# Side-chain choices in a nanobody against MtrB

A binder that covers exposed β-strands must fit their nonpolar side chains while finding partners for the backbone groups and charges that it shields from water. This was the problem posed by the transcription attenuation protein MtrB from Paenibacillus. All structures and outcomes here were computed, and none was measured.

Target sequence: MENQTDYIVIKAKDQGVQVFGLTRGQDTRFHHIEKLDKNEVLIAQFTDHTSAVKVRGKAVILTKHGEIHTDTD

Starting nanobody (VHH): QWQLVESGGGLVQAGGSLRLSCTASGFSVSSHAMGWYRQTAGNEREWVALISVNGGTFYADSVKGRFTISRDNAKNTVYLQMNSLKPEDTAVYYCTAYLSRGSLARPAYWGQGTPVTVSS

In silico complex, binder last:
Amino acid sequence: MENQTDYIVIKAKDQGVQVFGLTRGQDTRFHHIEKLDKNEVLIAQFTDHTSAVKVRGKAVILTKHGEIHTDTD
Amino acid sequence: QWQLVESGGGLVQAGGSLRLSCTASGFSVSSHAMGWYRQTAGNEREWVALISVNGGTFYADSVKGRFTISRDNAKNTVYLQMNSLKPEDTAVYYCTAYLSRGSLARPAYWGQGTPVTVSS
């Protein structure tokens, strides 16, 4: 069953935001990089094969538990 | 052939309400994240709301608490209920379906847009 309930929404606050998908396995690697324009919105869904998402740049990450702002550090 | 058709736009007074509809053909709205964007003249499209495959809803700050996205799988239709409308909400509203590439999904199919004008 490949139905996923875990997901996040990523909204770029500025241009040049990069979102990296990571494949679960013996060798965790970046398989996929999406570059977002300012205000662009992307959905990341976690599966049995996708273990993490990394975000570089100024973004807000919306989860079912709340918001994470990458530009507060 | 995948198509999205918006309806329900129009002219409304500030403080009023409208419900936009987006009916899909060629695919099931239950199988994809669906969203609404809006666009004013001379500006880029602005994300408004999305509903995930599992029914989670997400909103832009400017509309949170006023707009509600929903999905009726039996009618293959996505709705945007817009309450407490402001002149700043004036735009052409576009429905979109997200397509996945791996774990990431982006808007891939768009409707023609339905214009909404909110008068002061």

Numbering is sequential along each chain and follows no antibody scheme. In the starting model, the binder's CDR2 loop lay against target Tyr7, Val9 and Leu62. Its CDR3 loop formed backbone hydrogen bonds with target Ile43 and Gln45 and reached the acidic Glu34 and Glu40. Each variant was made from, and compared with, the best design so far, called the baseline.

1. Next to the baseline, the Ala105Ile variant was predicted to bind about equally well. This CDR3 residue kept its backbone hydrogen bond to target Ile43 and added packing against Gln45. Elsewhere, binder Asn54 lost contact with target Tyr7, and binder Arg101 lost its salt bridge to target Glu34, perhaps offsetting the gain.

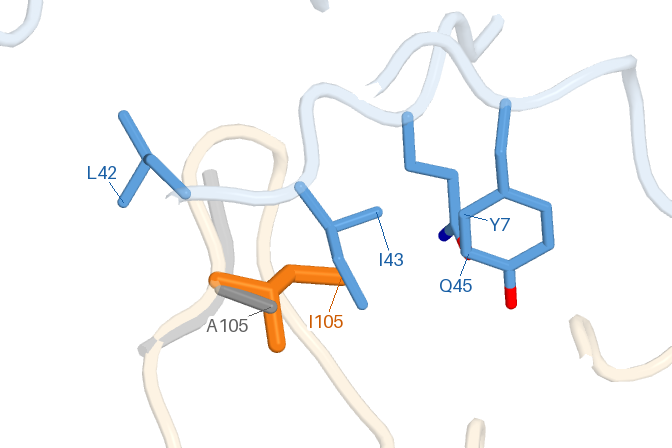
Ala105Ile is shown with the old side chain gray, the new one orange, and target Tyr7, Leu42, Ile43 and Gln45 blue. Only one of the repeated predictions is pictured each time, with dashes for its possible hydrogen bonds; the discussion ignores those that don't recur across predictions.

2. Computationally, the binder carrying Ala105Ser bound comparably to the baseline. Serine retained the backbone bond and rested against target Ile43, while the same Asn54 and Arg101 contacts were lost.

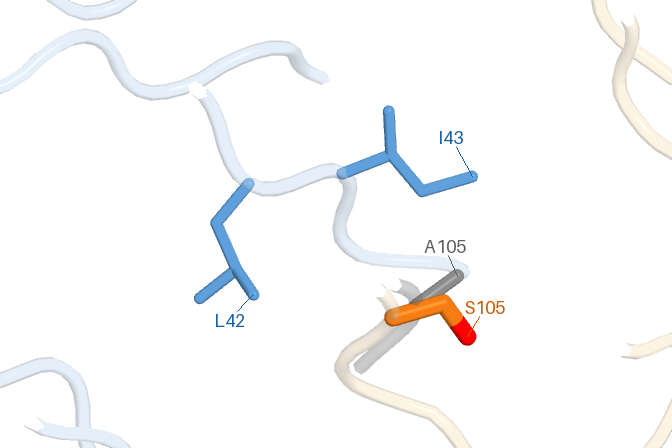
Ala105Ser is shown beside target Leu42 and Ile43.

3. Predicted binding after Ala105Val remained comparable, and alanine stayed. Binder Gly102 gained a hydrogen bond to target Gln45, and the same two losses recurred. The bond to target Ile43 survived again, as suits an interaction made by the main chain.

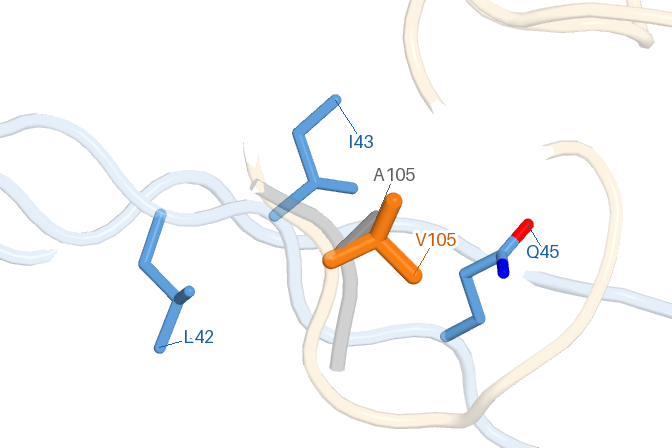
Ala105Val is shown with target Leu42, Ile43 and Gln45.

4. With Tyr98Phe in CDR3, the binder was expected to bind better, and it became the baseline. Both rings lay against target Ile43, so the contacts alone did not explain the gain. Removing the hydroxyl may have spared the cost of burying a polar group beside a hydrocarbon side chain.

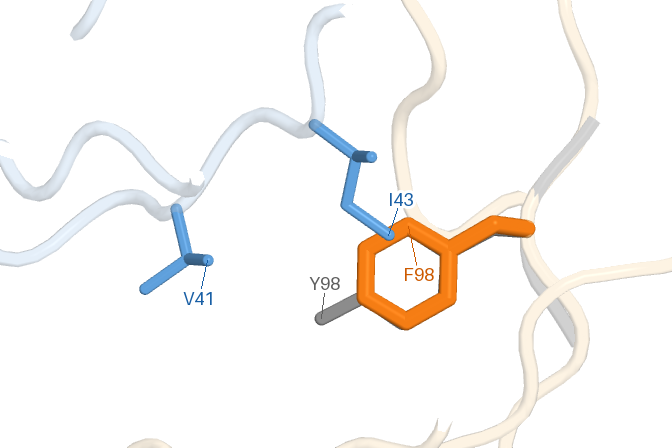
Tyr98Phe is shown beside target Val41 and Ile43.

5. Compared with this baseline, the Phe98Leu variant was predicted to bind worse. Leucine only grazed target Ile43, and binder Val53 lost contact with target Tyr7. The smaller, branched side chain probably could not fill the space occupied by the ring.

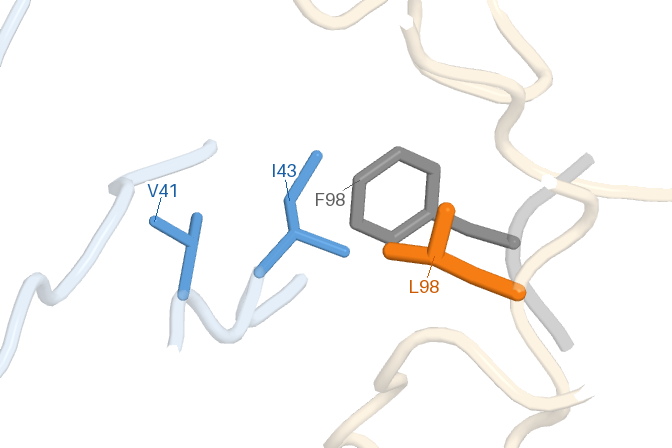
Phe98Leu is shown beside target Val41 and Ile43.

6. In the models, the binder carrying Ser28Thr bound much as the baseline did. Neither side chain at this CDR1 position made lasting contact with the target, and serine was retained.

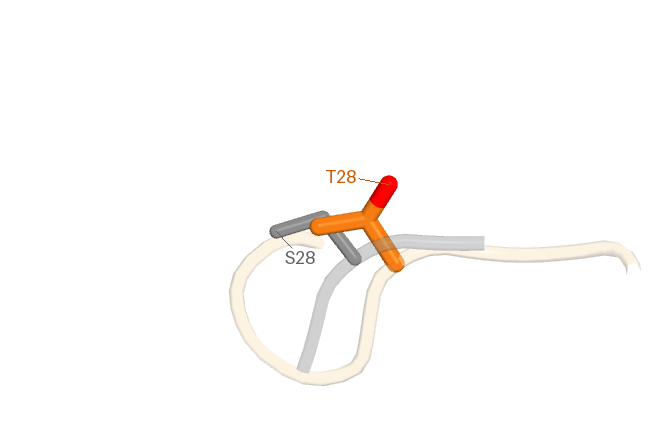
Ser28Thr is shown with no target residue near enough to draw.

7. Computed binding after Phe98Leu and Ser103Tyr together remained comparable, and neither was kept. Leucine again scarcely reached target Ile43. In CDR3, Tyr103 preserved serine's contacts with target Gln45 and Thr50, spread over target Val19, Phe20, Gly21, His32 and Val53, and hydrogen-bonded to the backbone there. Since Phe98Leu alone had been unfavorable, the tyrosine probably compensated for it.

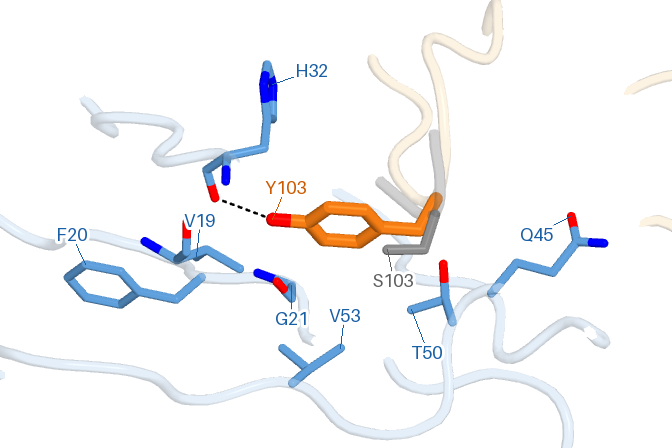
Ser103Tyr is shown among target Val19, Phe20, Gly21, His32, Gln45, Thr50 and Val53.

8. With Ser52Arg and Phe58Tyr in CDR2, the binder was expected to bind worse. Arginine stayed against target Tyr7 and added a salt bridge to Glu2, but binder Val53 and Asn54 both lost their Tyr7 contacts. Tyr58 kept target Val9 and Leu62 while losing Thr63. An exposed salt bridge often repays little of the cost of disturbed packing, although neither mutation could be blamed separately.

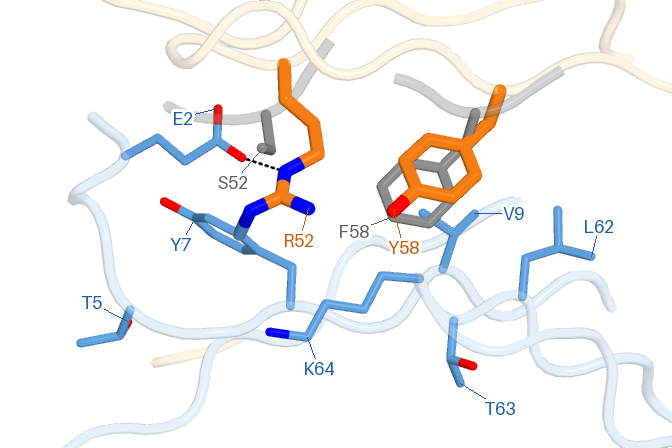
Ser52Arg and Phe58Tyr are shown with target Glu2, Thr5, Tyr7, Val9, Leu62, Thr63 and Lys64.

9. Next to the baseline, which now contained Phe98, the Ala105Val variant was predicted to bind worse. Valine kept the backbone bond and added packing against target Ile43 and Gln45, while binder Asn54 lost target Tyr7. That loss had also occurred in the neutral variant 3, so the contacts did not clearly explain the different outcome.

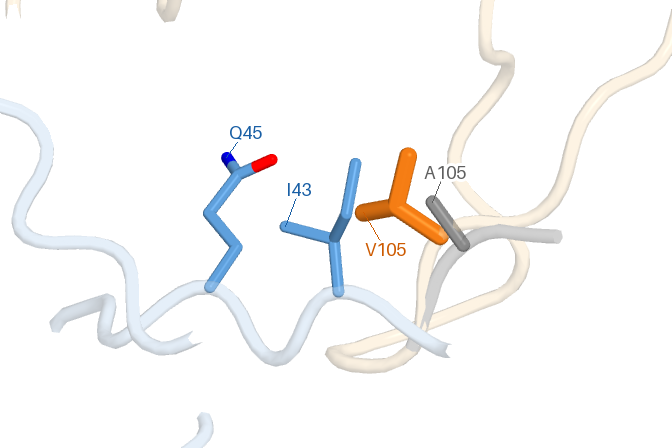
Ala105Val is shown beside target Ile43 and Gln45.

10. Computationally, the binder carrying Val53Pro bound far more favorably than the baseline and replaced it. Like valine, proline lay against target Tyr7, and binder Ala33 gained contact with target Ile43. These modest changes hardly accounted for so large an effect. Proline restricts backbone rotation and may have held CDR2 in a shape suited to the site.

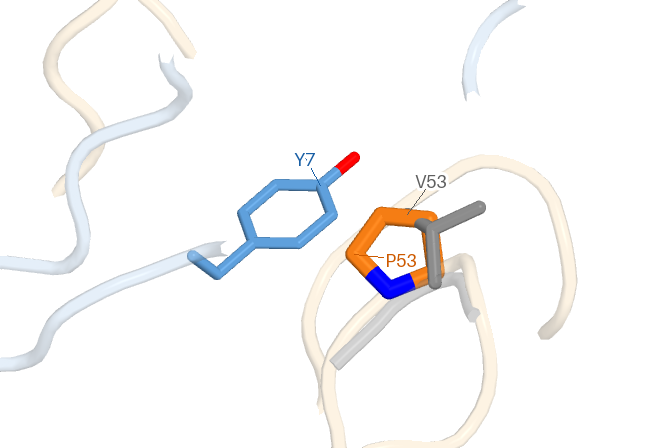
Val53Pro is shown beside target Tyr7.

11. Predicted binding after Ser52Thr and Leu104Phe improved, and both entered the baseline. Threonine maintained the contact with target Tyr7. In CDR3, phenylalanine kept leucine's contacts with target Val19, His32, Glu34, Leu42 and Ala44 and also reached Gly21, although the binder's Ala33 contact and Arg101 salt bridge were lost. The ring may have filled this patch more fully, but the gain could be credited only to the pair.

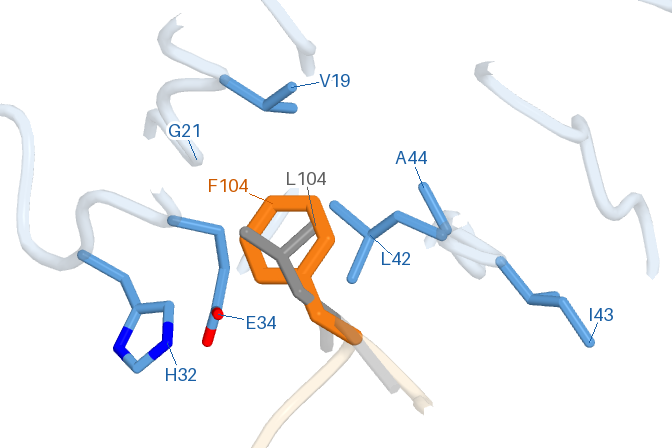
Leu104Phe is shown among target Val19, Gly21, His32, Glu34, Leu42, Ile43 and Ala44.

12. With Phe58Trp in place, the binder was expected to bind about the same. The indole kept target Val9 and Leu62 and exchanged Thr63 for Tyr7. A larger aromatic ring apparently fitted without net benefit, and phenylalanine stayed.

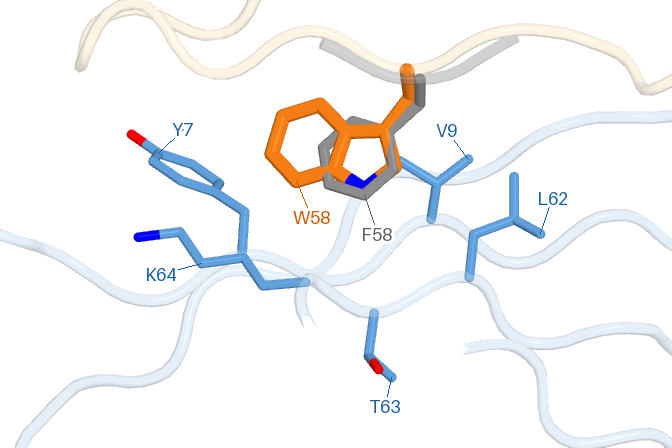
Phe58Trp is shown with target Tyr7, Val9, Leu62, Thr63 and Lys64.

13. Relative to the baseline, the Phe58Leu variant was predicted to bind far worse. Leucine still met target Val9 and Thr63 but lost Leu62, which every aromatic residue tried here had reached. Spanning the nonpolar surface from Val9 to Leu62 therefore seemed important.

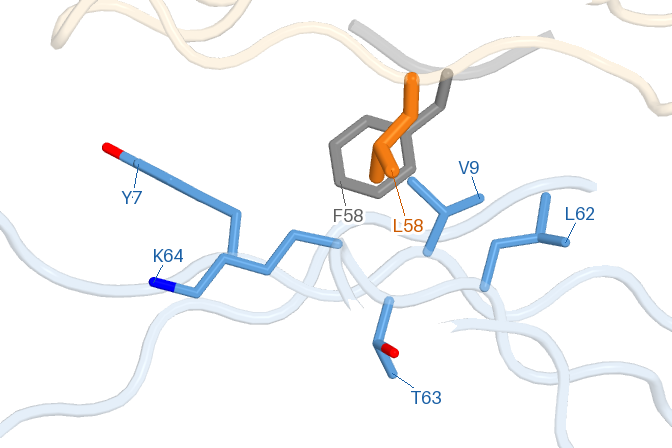
Phe58Leu is shown with target Tyr7, Val9, Leu62, Thr63 and Lys64.

14. In the models, the binder carrying Arg106Lys in CDR3 bound comparably to the baseline, and arginine was retained. Lysine preserved the salt bridge to target Glu34, the hydrogen bond to the Lys35 backbone and the packing against Leu42. It lost the bridge to target Glu40, which thus appeared dispensable.

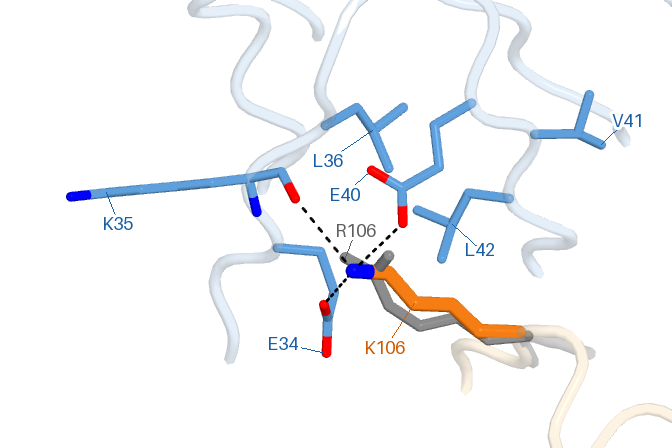
Arg106Lys is shown with target Glu34, Lys35, Leu36, Glu40, Val41 and Leu42.

15. Computed binding after Tyr59Phe remained comparable, leaving the baseline unchanged. Either ring at this CDR2 position only brushed target Leu62, so the hydroxyl probably mattered little to the interface.

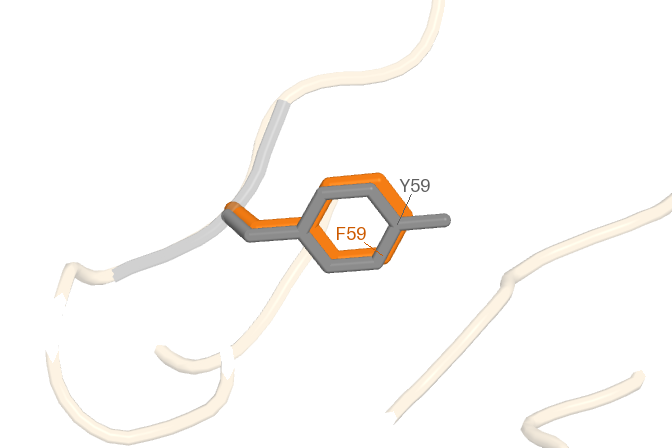
Tyr59Phe is shown with no target residue near enough to draw.

16. With Phe58Met in place, the binder was expected to bind worse. Methionine retained target Val9, Leu62 and Thr63 and even added Ile8, so reach alone seemed insufficient. A flexible chain may pay more to become ordered than a flat, rigid ring does.

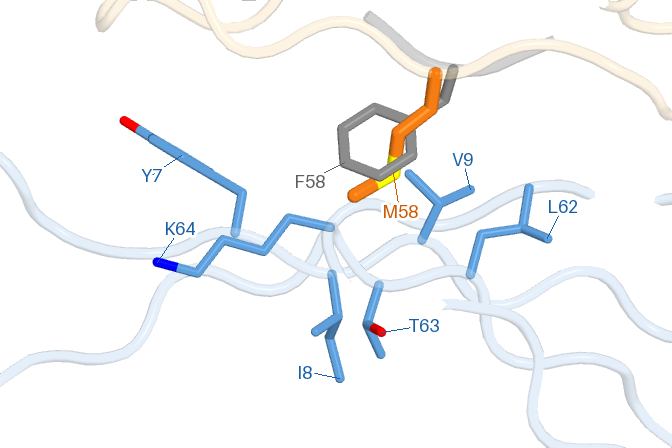
Phe58Met is shown with target Tyr7, Ile8, Val9, Leu62, Thr63 and Lys64.

17. Next to the baseline, the Ala105Ser variant was predicted to bind about equally well and was not kept. As in variant 2, serine preserved the backbone bond and added packing against target Ile43, with no evident advantage.

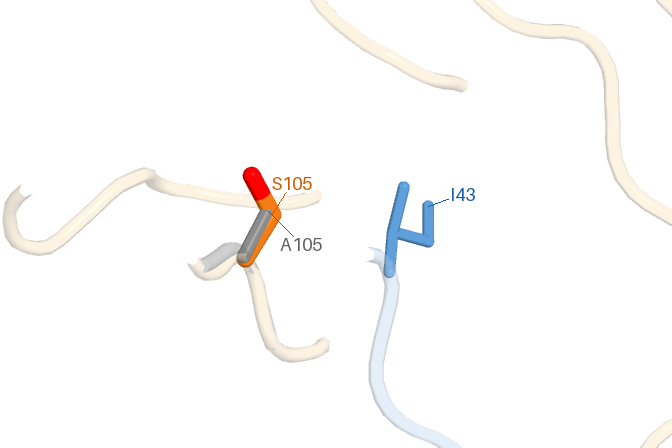
Ala105Ser is shown beside target Ile43.

The best design overall was variant 11, which carried Ser52Thr, Val53Pro, Tyr98Phe and Leu104Phe. It was predicted to bind far better than the starting nanobody, and its interface was modelled with confidence.

Final sequence: QWQLVESGGGLVQAGGSLRLSCTASGFSVSSHAMGWYRQTAGNEREWVALITPNGGTFYADSVKGRFTISRDNAKNTVYLQMNSLKPEDTAVYYCTAFLSRGSFARPAYWGQGTPVTVSS

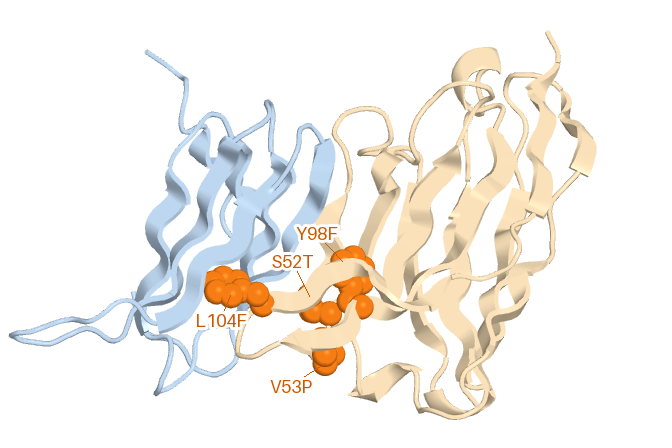
The whole final complex is shown with the target pale blue, the binder pale orange and the side chains that differ from the start as orange spheres.

For this target, the predictions favored aromatic rings on the nonpolar strand surfaces. Binder position 58 did best with phenylalanine or tryptophan across target Val9 and Leu62, and position 98 with phenylalanine against target Ile43. Proline was strongly favored at binder position 53, beside target Tyr7. Binder Thr52 and Phe104 were favored as a pair, while tyrosine at 103 had only indirect support.

The favored designs also kept backbone hydrogen bonds from binder positions 103 and 105 to target Gln45 and Ile43. Alanine or serine sufficed at 105, and either arginine or lysine at 106 supplied a positive charge for target Glu34. The predictions argued against leucine at 58 or 98, methionine at 58, the Arg52 and Tyr58 combination, and valine at 105 once Phe98 was present. Added contacts alone were a poor guide, and side-chain shape and rigidity appeared to matter more.